A glutamate on a helix near the target's N-terminus stands out in this site, held by hydrogen bonds from the antibody's heavy-chain loops. The target is an ImmA/IrrE family metallo-endopeptidase from Actinomycetes, and the binder is an antibody Fv. Every structure and every change in binding described here comes from computation, not from measurement.

Target sequence: MTLDELVAHAEEQGLRVVWRDLGRRSGELTRAGLVVVNHRKSTLTQRITIAHEVGHHWHGHDWTRAHDVERDERQADLYAARLLIDPHAMERAAAVVGCHPGAIARELGVTTHLVTLWLEQPQPSTRCGLIA

Starting antibody: VH: EVKLQQSGAELVKPGASVKLSCTASGFTETVNSVHWVKQRPGQGLEWIGRILQSTGFDKYDPKFQGKATITVDMYSNIAYLRLTSLTSEDTAVYYCGRPQRKVPMSLWGAGTTVTVSS VL: DIELTQSPSSVPVTLGESVSISCRSSTSLGSWIPFIKLYWFLQRPGQSPQLLIYYASRLASGVSDRFSGSGSGTDFTLRISRVEAGDFGVYYCLQSYQVPYTFGSGTKLEIK

Antibody residues carry H: for the heavy chain or L: for the light chain and are numbered sequentially along each. Residues without a prefix, such as that glutamate, E11, belong to the target. Each variant is made from the template, the best design so far, which at first is the starting antibody.

H:R50 forms a salt bridge with D4, while H:S54 hydrogen-bonds to E11 and the backbone of V17. What happens with H:R50A and H:S54F together?

Predicted binding is sharply reduced, and the template stays. The variant cannot be placed reliably on the target. Alanine cannot form the salt bridge, and phenylalanine probably crowds a spot suited to a small hydroxyl, but the two effects are not separated here.

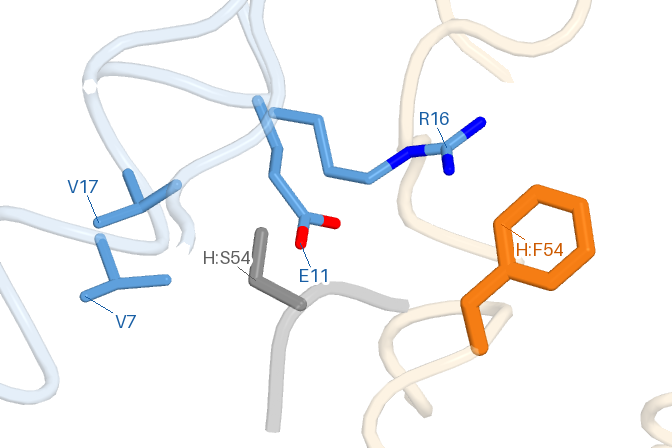
H:S54F is laid onto the template's pose near E11 and V17, with the old side chain gray, the new one orange and target residues blue. Throughout, dashed lines are the polar contacts of just the one model drawn; the discussion ignores those that don't recur across predictions.

L:S31, in the first light-chain loop, has no lasting contact with the target. Does L:S31R make a difference?

Predicted binding is essentially unchanged, so the mutation is dropped. Arginine finds no steady partner either, and neighboring L:W32 loses its contact with Q121, apparently at little cost.

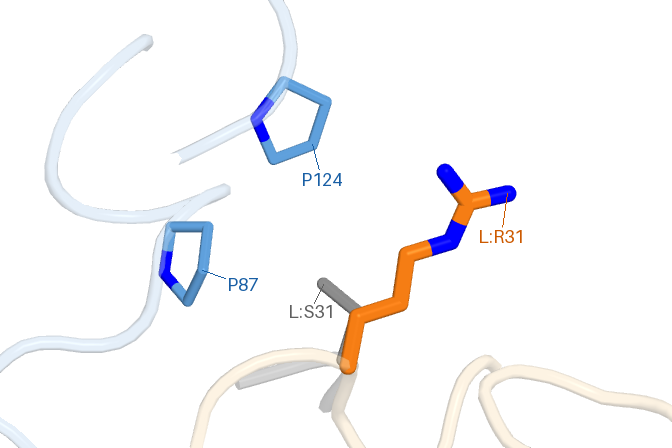
L:S31R is shown with P87 and P124.

L:Y39 only grazes E12. How does the smaller side chain of L:Y39N fare?

Computed binding holds about level, and tyrosine stays. Asparagine makes no steady contact, which suggests that the brush with E12 contributes little.

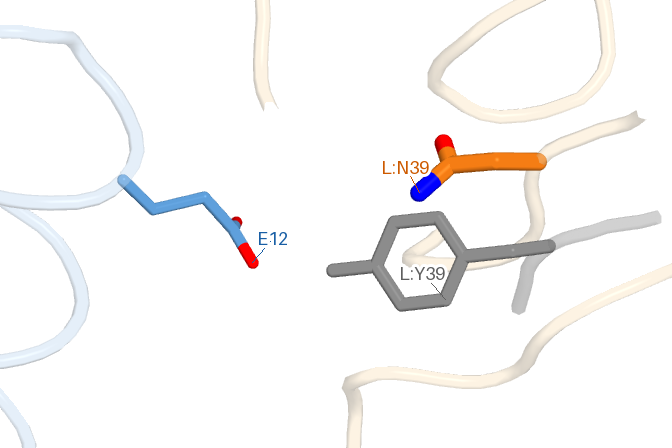
L:Y39N is shown with E12.

H:K102 rests against the target's H57, and L:K37 hydrogen-bonds to H9 and forms a salt bridge with E12. What follows from H:K102E plus L:K37L?

The pair is computed to be highly unfavorable and is discarded. No dependable bound structure emerges. Losing positive charge and adding a carboxylate near the acidic E11 and E12 is a plausible cause, though neither mutation can be blamed individually.

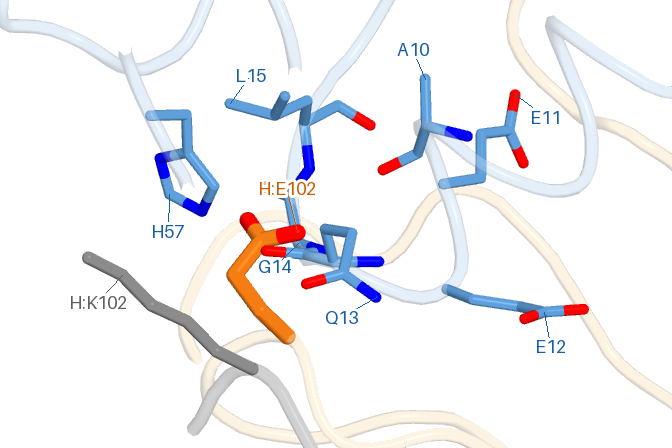
H:K102E is laid onto the template's pose beside H57 and the stretch from A10 to L15.

H:L52 lies against V7, A8 and E11, close to the salt bridge between H:R50 and D4. What do the aromatic mutations H:R50Y and H:L52W do?

Computed binding goes down steeply, leaving the template as it is. The variant's placement is too uncertain to assign contacts. Tryptophan may be too bulky for the helix surface that leucine fits, although the charge that pairs with D4 disappears at the same time.

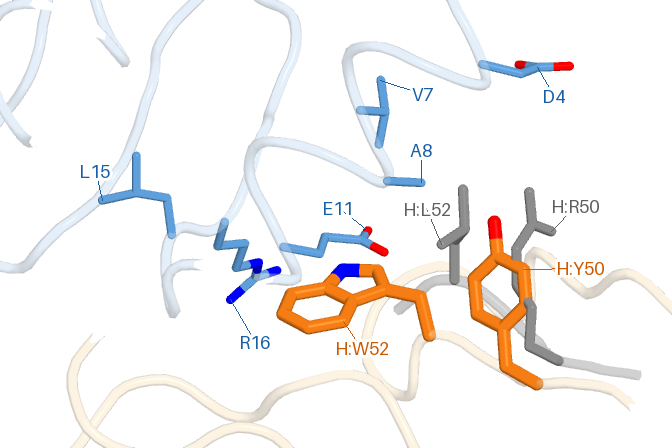
H:L52W and H:R50Y are shown with D4, V7, A8 and E11.

H:F57, in the second heavy-chain loop, makes only glancing contact with D4. What is the effect of H:F57S?

The modelled interface improves, and this variant becomes the template. Serine hydrogen-bonds to D4, while L:W32 loses its contact with Q121. The gain probably comes from offering the carboxylate a hydroxyl donor in place of a nonpolar ring.

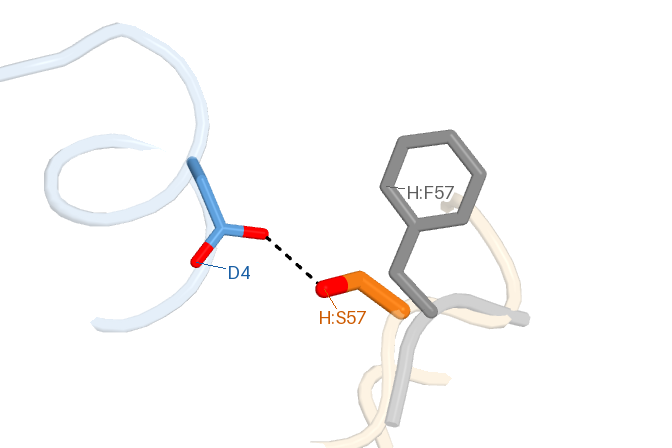
H:F57S is shown with D4.

H:S54 bonds to E11 through both backbone and side chain, and also bonds to and packs against V17. How does H:S54R fare by itself?

It is predicted to diminish binding greatly, so serine stays. The contacts with E11 and V17 vanish, arginine sits near the like charge of R16, and neighboring H:Q53 loses its backbone hydrogen bond to E11. Repulsion may contribute, but size is the explanation that would also cover the earlier phenylalanine variant.

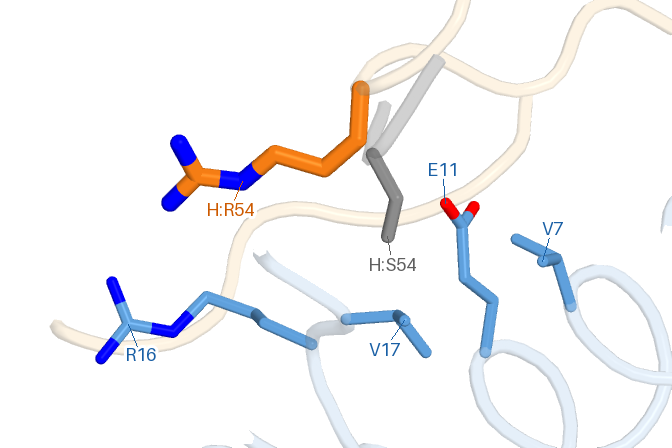
H:S54R is shown with E11, R16 and V17.

H:N32 lightly brushes E11 and G14, while L:Y55 hydrogen-bonds to Q13 and leans on W58. What comes of H:N32Y with L:Y55W?

The modelled interface is about as good as before, and neither mutation is kept. H:Y32 packs against G14, and L:W55 lies against Q13 and W58 without the hydrogen bond. Added packing may offset the lost bond, or both changes may matter little.

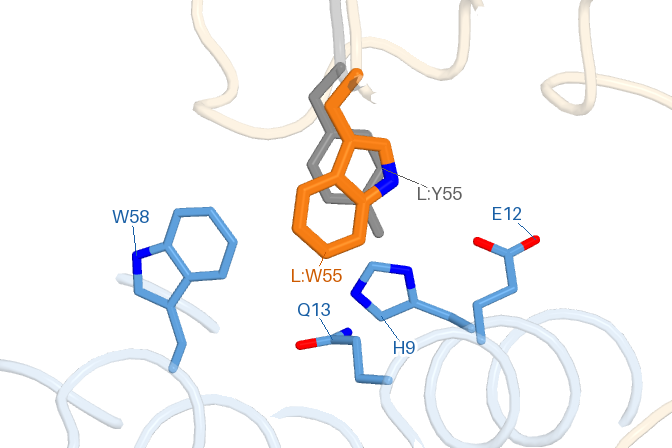
L:Y55W is shown with E12, Q13 and W58.

L:K37 links to H9 by a hydrogen bond and to E12 by a salt bridge. Does L:K37R shift the prediction?

The exchange is computed to be roughly neutral, and lysine remains. Arginine makes the same interactions, so either long, positively charged donor appears to suit this position.

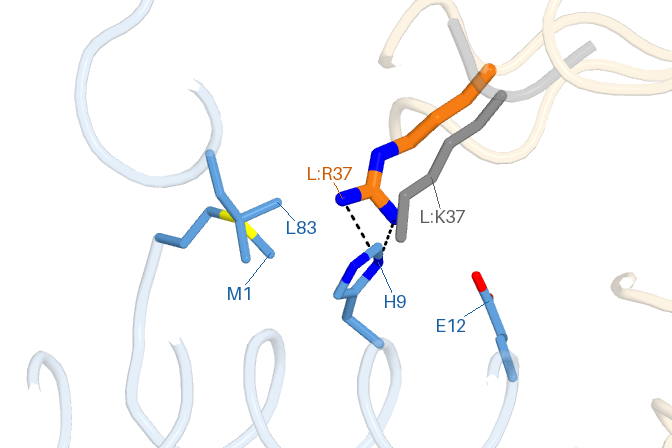
L:K37R is shown with H9 and E12.

In the current template, L:P34 sits against W58. What happens with L:P34S?

Predicted binding hardly moves, and the template keeps proline. Serine touches W58 too, suggesting that this contact does not depend on proline's rigid ring.

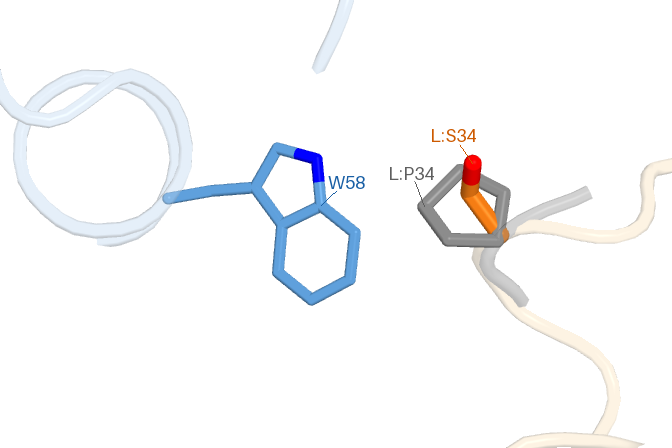
L:P34S is shown with W58.

H:R50 pairs with D4, and L:R58 lies against W58. What results when H:R50Y and L:R58S replace these arginines?

Computed binding stays about the same, and the variant is set aside. Tyrosine merely skims A8, and serine has no steady contact. Both arginines therefore seem dispensable here. This points toward H:L52W as the trouble in the earlier pairing with H:R50Y, though not conclusively, because the template now has H:S57 as another partner for D4.

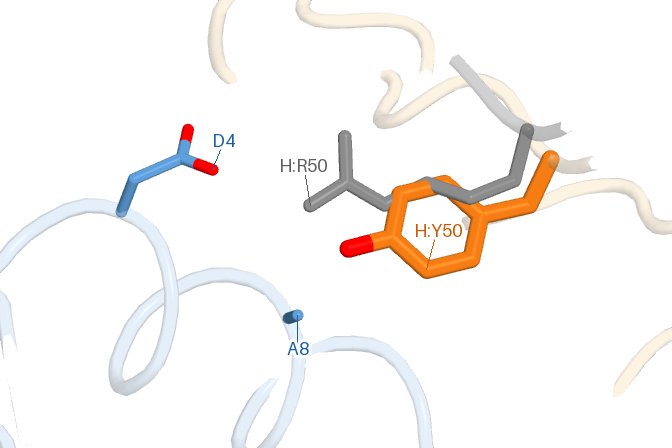
H:R50Y is shown with D4 and A8.

H:L52 covers V7, A8 and E11, and H:T55 touches W19. How does the interface respond to H:L52F and H:T55P?

The modelled interface deteriorates badly, and both mutations are rejected. Phenylalanine contacts A8, E11 and E12 but not V7, and proline leaves W19. H:R50 loses D4 and H:S54 loses V17, while new packing by H:Q53 on R16 and H:P99 on Q13 and G14 fails to compensate. The loop seems to be displaced, whether by the larger ring, proline's restricted backbone or both.

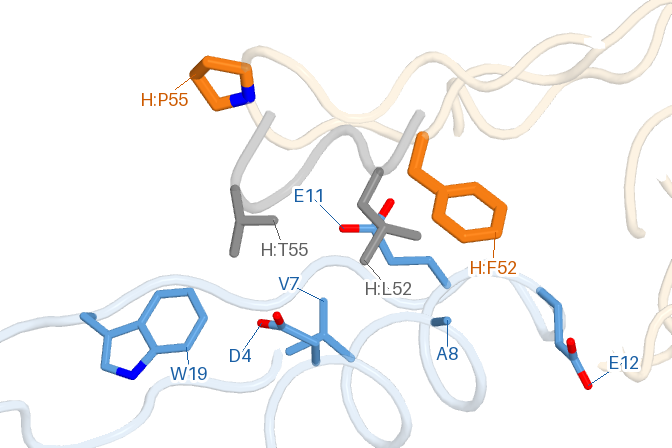
H:L52F and H:T55P are shown with V7, A8, E11, E12 and W19.

L:W32 spreads across R82, P87 and W118. What does L:W32M do?

Predicted binding is effectively unchanged, and tryptophan is retained. Methionine keeps only the R82 contact, while L:K37 gains packing against E12. The broad reach of the indole ring is apparently not essential.

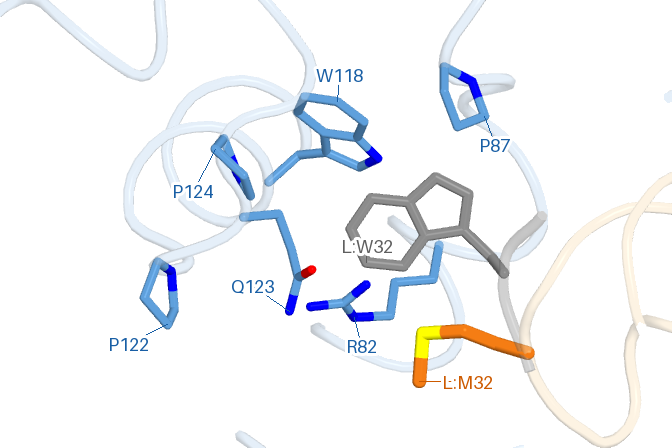
L:W32M is shown with R82, P87 and W118.

H:T55 and L:R58 each touch a target tryptophan, W19 and W58 respectively. What is the result of H:T55N plus L:R58P?

Together they are computed to be about neutral and are not carried forward. Asparagine keeps W19 and adds a hydrogen bond to D4, proline gives up W58, and L:P34 picks up Y79. These changes may cancel, or each may be minor.

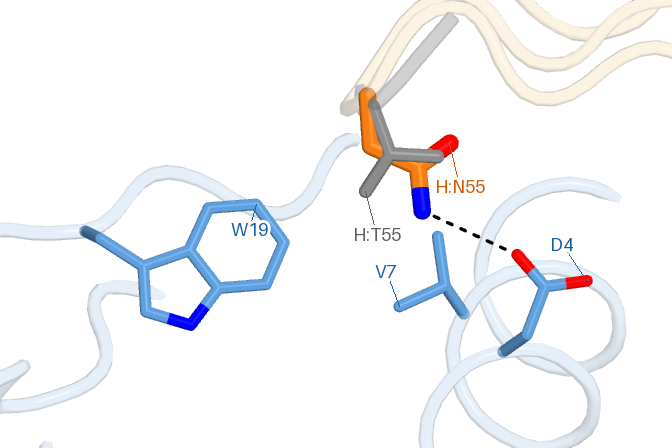
H:T55N is shown with D4, V7 and W19.

H:T30, in the first heavy-chain loop, rests against R16. How does H:T30Q compare?

There is no clear change in computed binding, so threonine stays. The longer glutamine hydrogen-bonds to the backbone of A32 instead of packing against R16, which looks like an even trade.

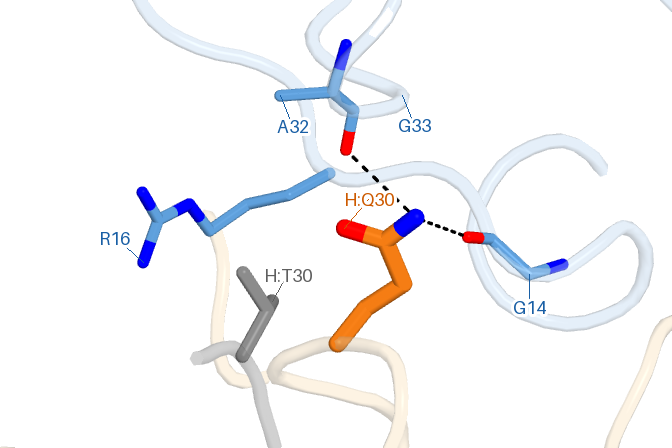
H:T30Q is shown with R16 and A32.

L:I33 has no steady target contact, while L:F35 packs against Y79 and L83. What happens with L:I33F and L:F35Q?

The pair is predicted to boost binding, and the variant becomes the template. L:F33 packs against Y79, R82 and L83, while L:Q35 hydrogen-bonds to Q13 and Y79 and lies against W58 and Y79. L:W32 gains a hydrogen bond to the R82 backbone and L:K37 packs against E12, though L:P34 leaves W58. The loop plausibly benefits from keeping a ring on the nonpolar patch while also satisfying nearby polar groups, but the credit belongs to the pair.

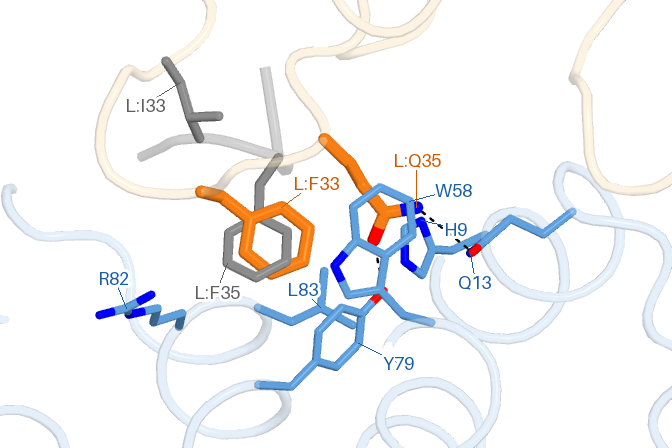
L:F35Q and L:I33F are shown with Q13, W58, Y79, R82 and L83.

The best design overall carries H:F57S, L:I33F and L:F35Q. Its predicted binding is improved over the starting antibody, and its interface is modelled with confidence.

Final antibody: VH: EVKLQQSGAELVKPGASVKLSCTASGFTETVNSVHWVKQRPGQGLEWIGRILQSTGSDKYDPKFQGKATITVDMYSNIAYLRLTSLTSEDTAVYYCGRPQRKVPMSLWGAGTTVTVSS VL: DIELTQSPSSVPVTLGESVSISCRSSTSLGSWFPQIKLYWFLQRPGQSPQLLIYYASRLASGVSDRFSGSGSGTDFTLRISRVEAGDFGVYYCLQSYQVPYTFGSGTKLEIK

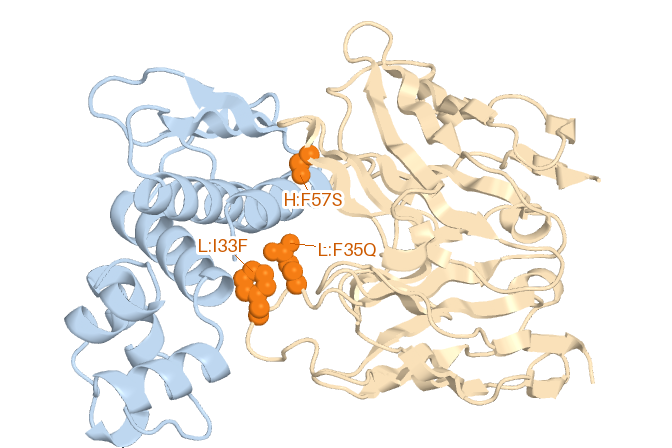
The final complex is shown with the target pale blue, the antibody pale orange and the side chains that differ from the start as orange spheres.

The predictions favor a binder that follows the target helix from D4 to Q13 with compact heavy-chain residues. E11 takes backbone hydrogen bonds from H:S33, H:Q53 and H:S54, and the small H:S54 also engages V17. H:L52 supplies a medium-sized aliphatic side chain against V7 and A8, and a small hydrogen-bond donor, H:S57, suits D4 better than a phenyl ring. Threonine or asparagine at H:55 maintains the contact with W19.

On the light chain, the predictions favor a positive donor at L:37, either lysine or arginine, facing H9 and E12. They also favor an aromatic L:F33 against Y79, R82 and L83, combined with a polar L:Q35 reaching Q13 and Y79. Positions L:31, L:32, L:34, L:39, L:58 and H:30 accept the replacements tried without clear gain, as does H:50 when tyrosine is placed in a template carrying H:S57.

The clearest thing to avoid is a large side chain at H:54, particularly a positive one beside R16. On the less direct evidence of paired mutations, the predictions also disfavor aromatic bulk at H:52, proline at H:55, and replacing the lysines at H:102 and L:37 with an acidic and a nonpolar residue.